User: What surface of the target, an AbiJ N-terminal domain-containing protein from Brevundimonas, does this 72-residue minibinder cover?

Target: MYLDPHSGKRVLQIARVAGDKFTEGKWLELGLLTNSHDIVTGHSRLLRSLSWGDPDYPDNVLAVLTQIVARDEANLGIIENYLSGEIEPEGENISTEKSKGRLITFCPAVFDVPEEGVDPKLIAVMMPFDGFSPVYEAITGACQIAGLRAQRADDIWDHQTIIQDVFSLIFRSRAVVCDYTGRNPNVFYEAGIAHTLGKTVIPITQHPSDVPFDVSHHRYIRYLNNSEGLETMKKQLIRKLQSLRS

Starting binder: HKEAEYQRLLRQRRSARLFFMLAALQYGDDGDSPYFSSGYTEEQRENFRKFRLSFFRALDKHFDELLEEVKS

Structure prediction before any mutation:
């Protein structure tokens, strides 16, 4: 779709600022705010040219922002507001010397890091709750056979304090089993935490289409939700869990 | 060796960002999600949105520092 000259000038302005300031995380945030994650993540060059510092990055920025605005002209105002800093909770308070080591900072400081450290026998299980008791029993059994202990967050989280317990479970775990059946957003969020912390993630699902395409190159366990399918999944899971033991 | 670790960190960052983005899309713009819709005020919903956005920024800074460390 062609943009009129006034919108075109505004798109050129936001492209210049975004090209200068944006990281991959800011691109993903913008995709969320504009209902355009498919444009941001689906562009063959945008995030790659950003990551490698390639000279075509400014052109890719312009192309992506033009597509986002062409989808819905209201997005232009949303992008402009995002660039104005109205969503900046942190500000410039980080003026100290560069850290010598790795620090995970969540602003606002929402998560406490457990003192106990990693439990080498603990397997965190991220899965839907309703209708999944037989699946959880199979996972627990597989863990027991491999000399490990499964633990699942029992609560349906509806508040930040519940998510702190989930963070603590993932942080303390040796590895994480994630069941993507039904594309549950809580499971996706919990998987995001696991990947941020560098945990080994063992994906399982009843439906392969529920596994995100960009991570489908990882091996995952597809299972049928019946007694024979759960027994097969349990055997596959035992082999995977045994490979984690040194 | 440094190159392999750098690529591993890039994949780790991409996976983390993807899953947080997918979670946010499934929640949508909605205050009507069963996980957040009842009992939440407009102020509480805005605070949750700000939390998710500030988390993306913290994630970005974290991985940038790790990637720079490997490059040096």

Expert: Its two helices cover a largely nonpolar, helical surface around target Phe188, Tyr189, His195 and Thr196, and reach a neighbouring patch containing target Glu24, Glu29 and Leu32. All structures and binding effects here are computed, not measured. Each mutant is compared with the reference, meaning the best design so far, and every replacement is in the binder.

User: What does Gln12Arg + Ser54Arg do?

Expert: Predicted binding is about the same, so the starting design remains the reference. In the binder's first helix, Arg12 hydrogen-bonds to the backbone of target Thr196, where glutamine reaches that of His195. In the second, Arg54 exchanges serine's glancing contacts for a hydrogen bond to the target's Gly91 backbone and packing against its Glu92 and Ile94, with no net benefit.

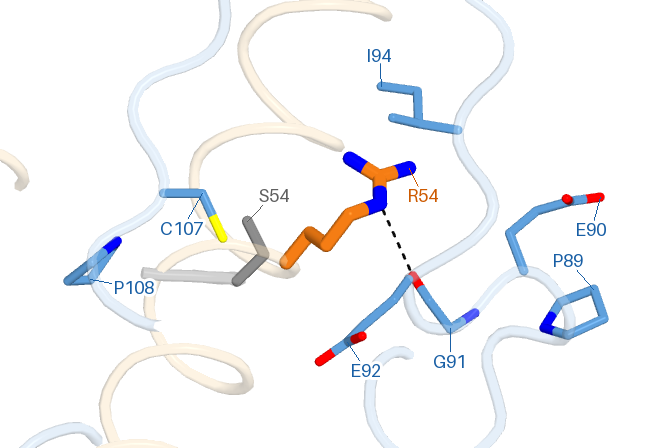
Ser54Arg is shown with the old side chain gray, the new one orange, and target residues including Gly91, Glu92 and Ile94 blue. The close-ups each come from a single predicted structure, whose polar contacts are dashed; the description keeps to bonds found in a majority of the models.

User: And Arg13Asn + His62Phe?

Expert: This mutant has weaker predicted binding and is dropped. In the reference, binder Arg13 has no lasting contact, and His62 only grazes target Ile104 and Thr196. The mutant cannot be placed reliably, so the contacts leave the loss unexplained.

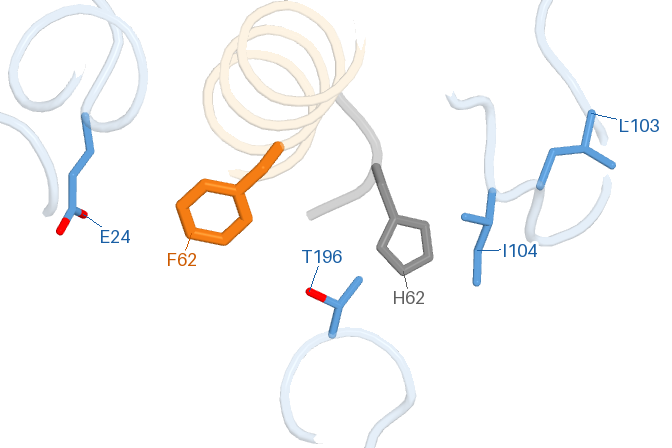
His62Phe is laid onto the earlier design's pose near target Ile104 and Thr196.

User: What about Leu59Ala?

Expert: Predicted binding is stronger, and this becomes the reference. Both side chains rest against target Thr196 from the binder's second helix. Alanine may let that helix settle more comfortably while keeping a nonpolar contact.

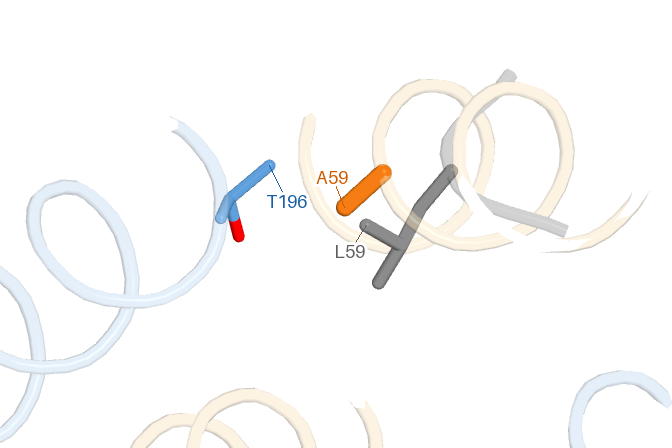
Leu59Ala appears beside target Thr196.

User: How does Ala23His fare?

Expert: It makes predicted binding much weaker, so alanine stays. Binder Ala23, in the first helix, fits against target Phe188 and Tyr189, whereas the mutant has no dependable placement. A bulky, polar ring probably cannot fit where that methyl group sits.

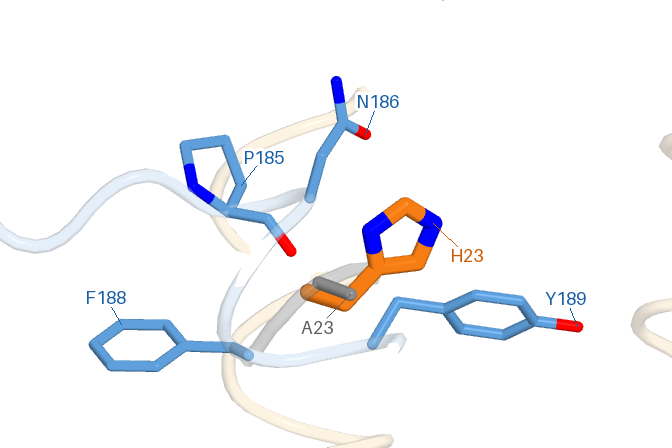
Ala23His is shown with target Pro185, Asn186, Phe188 and Tyr189.

User: What happens with Ala16Gln + Arg57Asn?

Expert: Predicted binding is weaker, and neither is kept. Binder Gln16 touches target Thr196 as well as alanine's partner, His195. Binder Asn57 meets target Thr41, whereas arginine skims target Glu29, Tyr82 and Ile87. The binder shifts, and its Leu53 and Phe56 lose contact with target Glu29. Either replacement could be responsible.

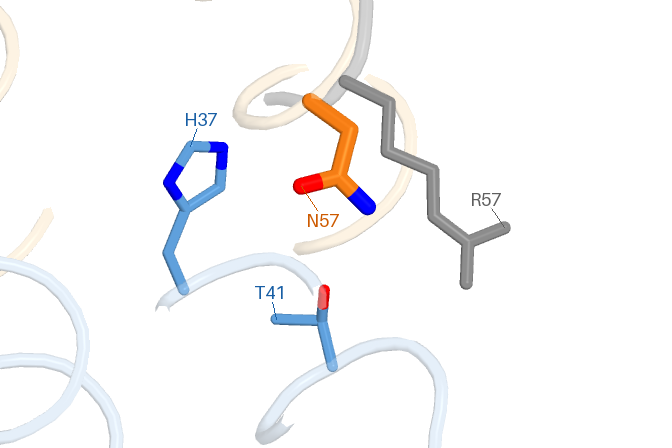
Arg57Asn appears near target His37 and Thr41, with the old binder laid onto the new pose.

User: And Ala59Asn?

Expert: Weaker binding is predicted, so the reference stands. Asparagine hydrogen-bonds to target Thr196, where alanine simply packs. Since alanine also outperforms leucine, the site seems to prefer something small and nonpolar. A hydrogen bond may not repay the cost of stripping water from an amide.

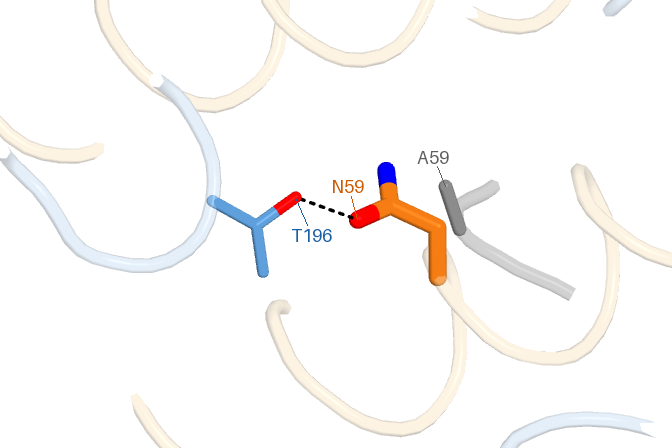
Ala59Asn is drawn next to target Thr196.

User: What comes of Phe51Gln + Ser54Arg?

Expert: The pair gives stronger predicted binding and is carried forward. In the binder's second helix, Phe51 lies against target Val110, Phe111, Gln160 and Ile163, while glutamine keeps only Ile163. Binder Arg54 brushes target Val110, where serine brushes Cys107 and Pro108. These contacts do not explain the gain, and neither replacement can be credited alone.

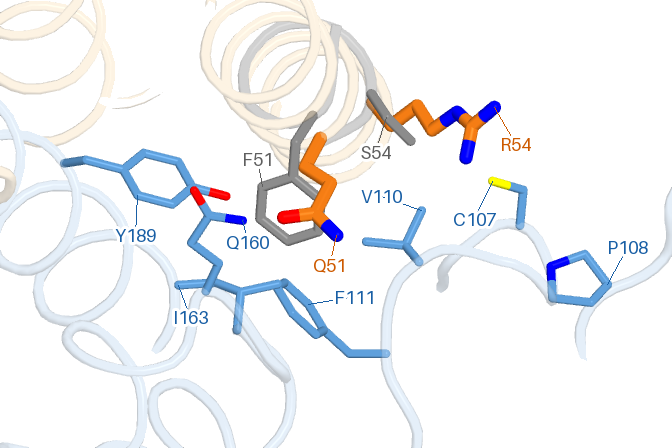
Phe51Gln + Ser54Arg is shown with target residues including Val110, Phe111, Gln160 and Ile163.

User: How about Ala16Leu + Phe48Asn?

Expert: Predicted binding is far weaker, and both are discarded. In the reference, binder Ala16 meets target His195 and binder Phe48 meets target Gln160; the mutant yields no trustworthy complex. Leucine may crowd the first helix's interface, or the second helix may miss its aromatic ring.

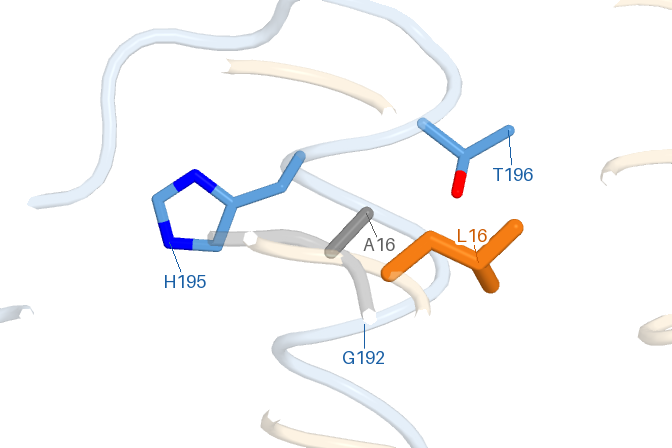
Ala16Leu appears with target Gly192, His195 and Thr196.

User: What does Ala23Met + Tyr40Lys do?

Expert: It weakens predicted binding and is set aside. Binder Met23 keeps target Tyr189 but trades Phe188 for Pro185 as the binder moves. In the binder's loop, Lys40 loses tyrosine's faint contacts with target Trp157, Asp158 and His159. The result fits a shortage of room at binder position 23, though the loop change may contribute.

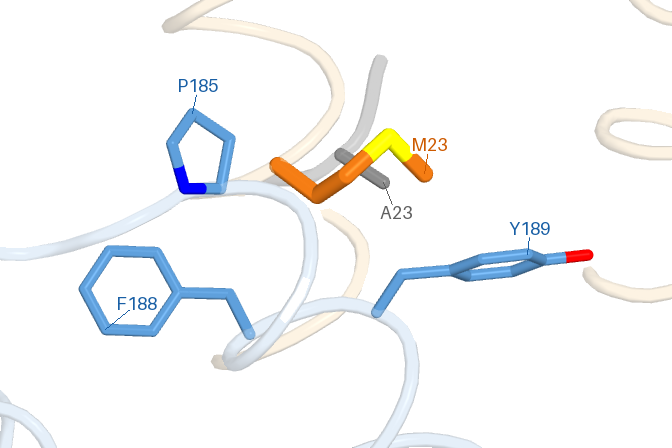
Ala23Met is shown by target Pro185, Phe188 and Tyr189, with the old binder laid onto the new pose.

User: And Arg17Lys + Phe19Ile?

Expert: Binding is predicted to be much weaker, so the reference is unchanged. In the binder's first helix, Arg17 forms a salt bridge with target Glu24 and touches Leu28, while binder Phe19 nestles among target Tyr180, Phe188, Ala191, His195 and Pro212. The mutant's placement is uncertain. Lysine keeps the charge with less reach, and isoleucine may fill the ring's space poorly, but their effects cannot be separated.

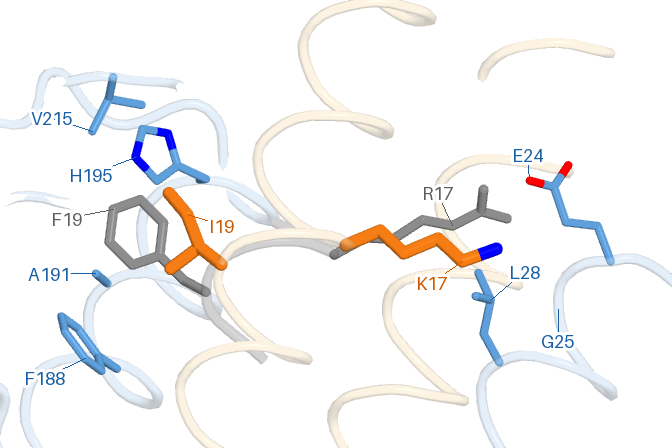
Arg17Lys + Phe19Ile is laid onto the earlier design's pose near target Glu24, Leu28, Phe188 and His195.

User: What about His62Tyr?

Expert: Predicted binding hardly changes, and histidine stays. Late in the binder's second helix, tyrosine contacts target Thr105, Phe106 and Thr196 in place of histidine's partner, Ile104. Binder Glu5 loses its salt bridge with target Arg102, perhaps offsetting the new packing.

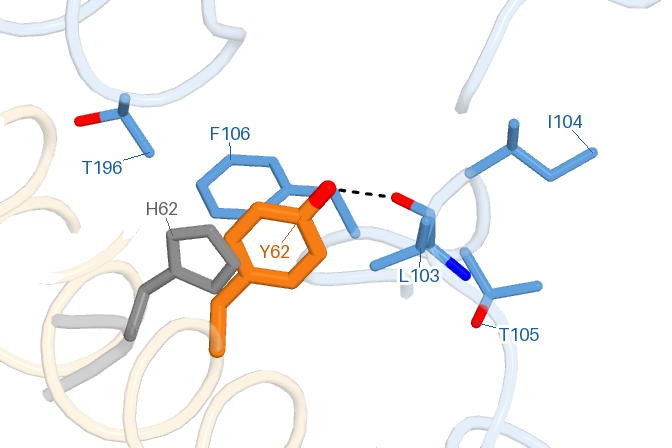
His62Tyr is drawn with target Ile104, Thr105, Phe106 and Thr196.

User: How does Gln12Arg + Phe55Thr turn out?

Expert: Predicted binding is stronger, making this the reference. Binder Arg12 keeps glutamine's hydrogen bonds to the backbone of target His195 and Thr196, and adds packing against Gly198. In the binder's second helix, Thr55 gives up much of phenylalanine's broad nonpolar contact, but retains target Phe106 and both touches and hydrogen-bonds to target Tyr189. Its small side chain and hydroxyl may suit that tyrosine, although neither replacement is tested alone.

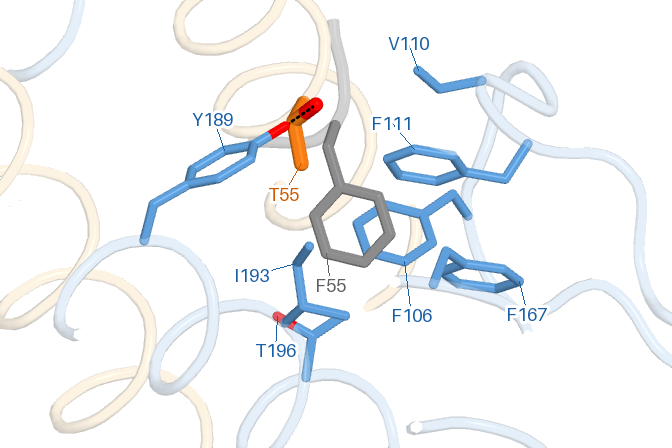
Phe55Thr appears among target residues including Phe106, Phe111, Tyr189 and Ile193.

User: What does His62Tyr do on this reference?

Expert: It leaves predicted binding about level and is not kept. Histidine hydrogen-bonds to the backbone of target Ile104 and Thr105, whereas tyrosine only packs along that stretch. Elsewhere, binder Arg57 gains a salt bridge with target Glu29, while binder Ala58 loses a backbone hydrogen bond with target Cys107. These changes may cancel.

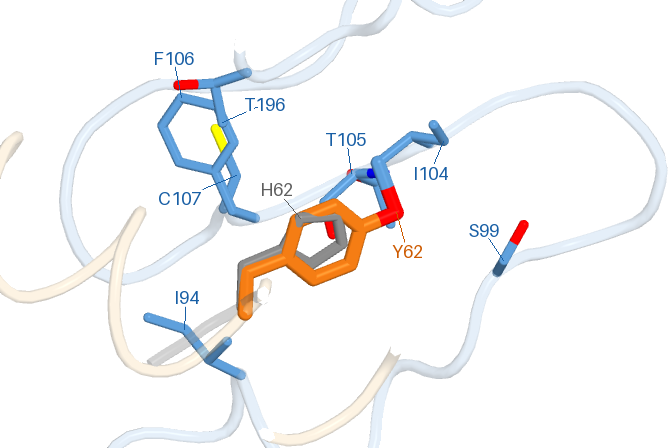
His62Tyr is shown near target Ile104, Thr105, Phe106 and Cys107.

User: And Arg52Thr?

Expert: Stronger binding is predicted, and the mutant becomes the reference. In the binder's second helix, threonine loses arginine's hydrogen bond to target Asn186 but stays against Tyr189. Binder Leu18 now meets target Pro212, and binder Arg49 and Phe56 engage target Leu32. A compact side chain may allow both helices to seat better.

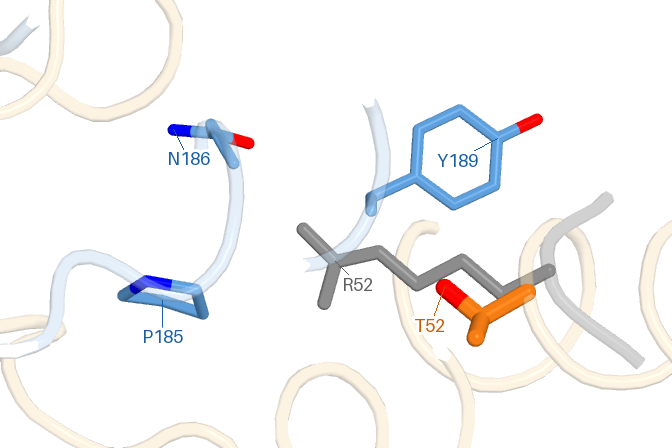
Arg52Thr is drawn with target Pro185, Asn186 and Tyr189.

User: What happens with Ser15Ala?

Expert: Predicted binding is essentially unchanged, so serine remains. Either side chain, in the binder's first helix, lies against target His195, suggesting that the hydroxyl matters little. New contacts elsewhere, including binder Tyr40 and Phe48 against target Trp157, bring no clear advantage.

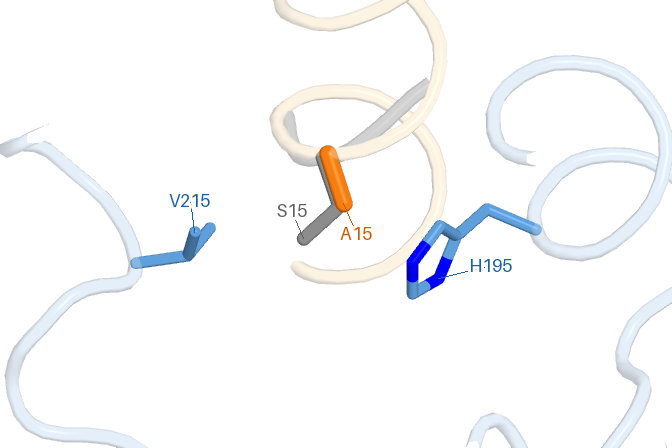
Ser15Ala appears beside target His195 and Val215.

User: Which design is best overall?

Expert: It carries Gln12Arg + Phe51Gln + Arg52Thr + Ser54Arg + Phe55Thr + Leu59Ala. Its predicted binding is far stronger than the starting design's, and its interface is modelled with confidence.

Final binder: HKEAEYQRLLRRRRSARLFFMLAALQYGDDGDSPYFSSGYTEEQRENFRKQTLRTFRAADKHFDELLEEVKS

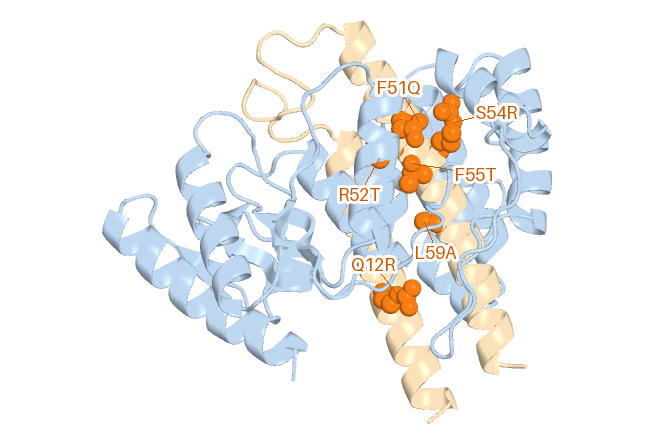
The final complex shows the target pale blue, the binder pale orange, and side chains that differ from the start as orange spheres.

User: So what does this target want from a binder?

Expert: The predictions favor a nonpolar face on the binder's first helix: aromatic Phe19 against target Phe188 and His195, Phe20 against target Tyr189 and Ile193, and Leu18 and Leu22 against target Pro212. Long polar side chains flank it, with binder Arg12 bonding to the target's backbone and Arg17 pairing with target Glu24. Several of these roles rest on modelled contacts alone.

On the binder's second helix, they favor compact residues: alanine at 59 against target Thr196, and threonine at 52 against target Tyr189. Binder Thr55, Gln51 and Arg54, like Arg12, are supported only as members of pairs. Binder Leu53 and Phe56 cover target Leu32, and binder Arg57 pairs with target Glu29.

The predictions argue against enlarging binder Ala23 or Ala59 and, less certainly, against enlarging Ala16 or disturbing Arg17 and Phe19. Binder position 15 tolerates serine or alanine, and 62 histidine or tyrosine. Overall, they appear to favor side chains that fit the available space, since added contacts alone often bring no predicted gain.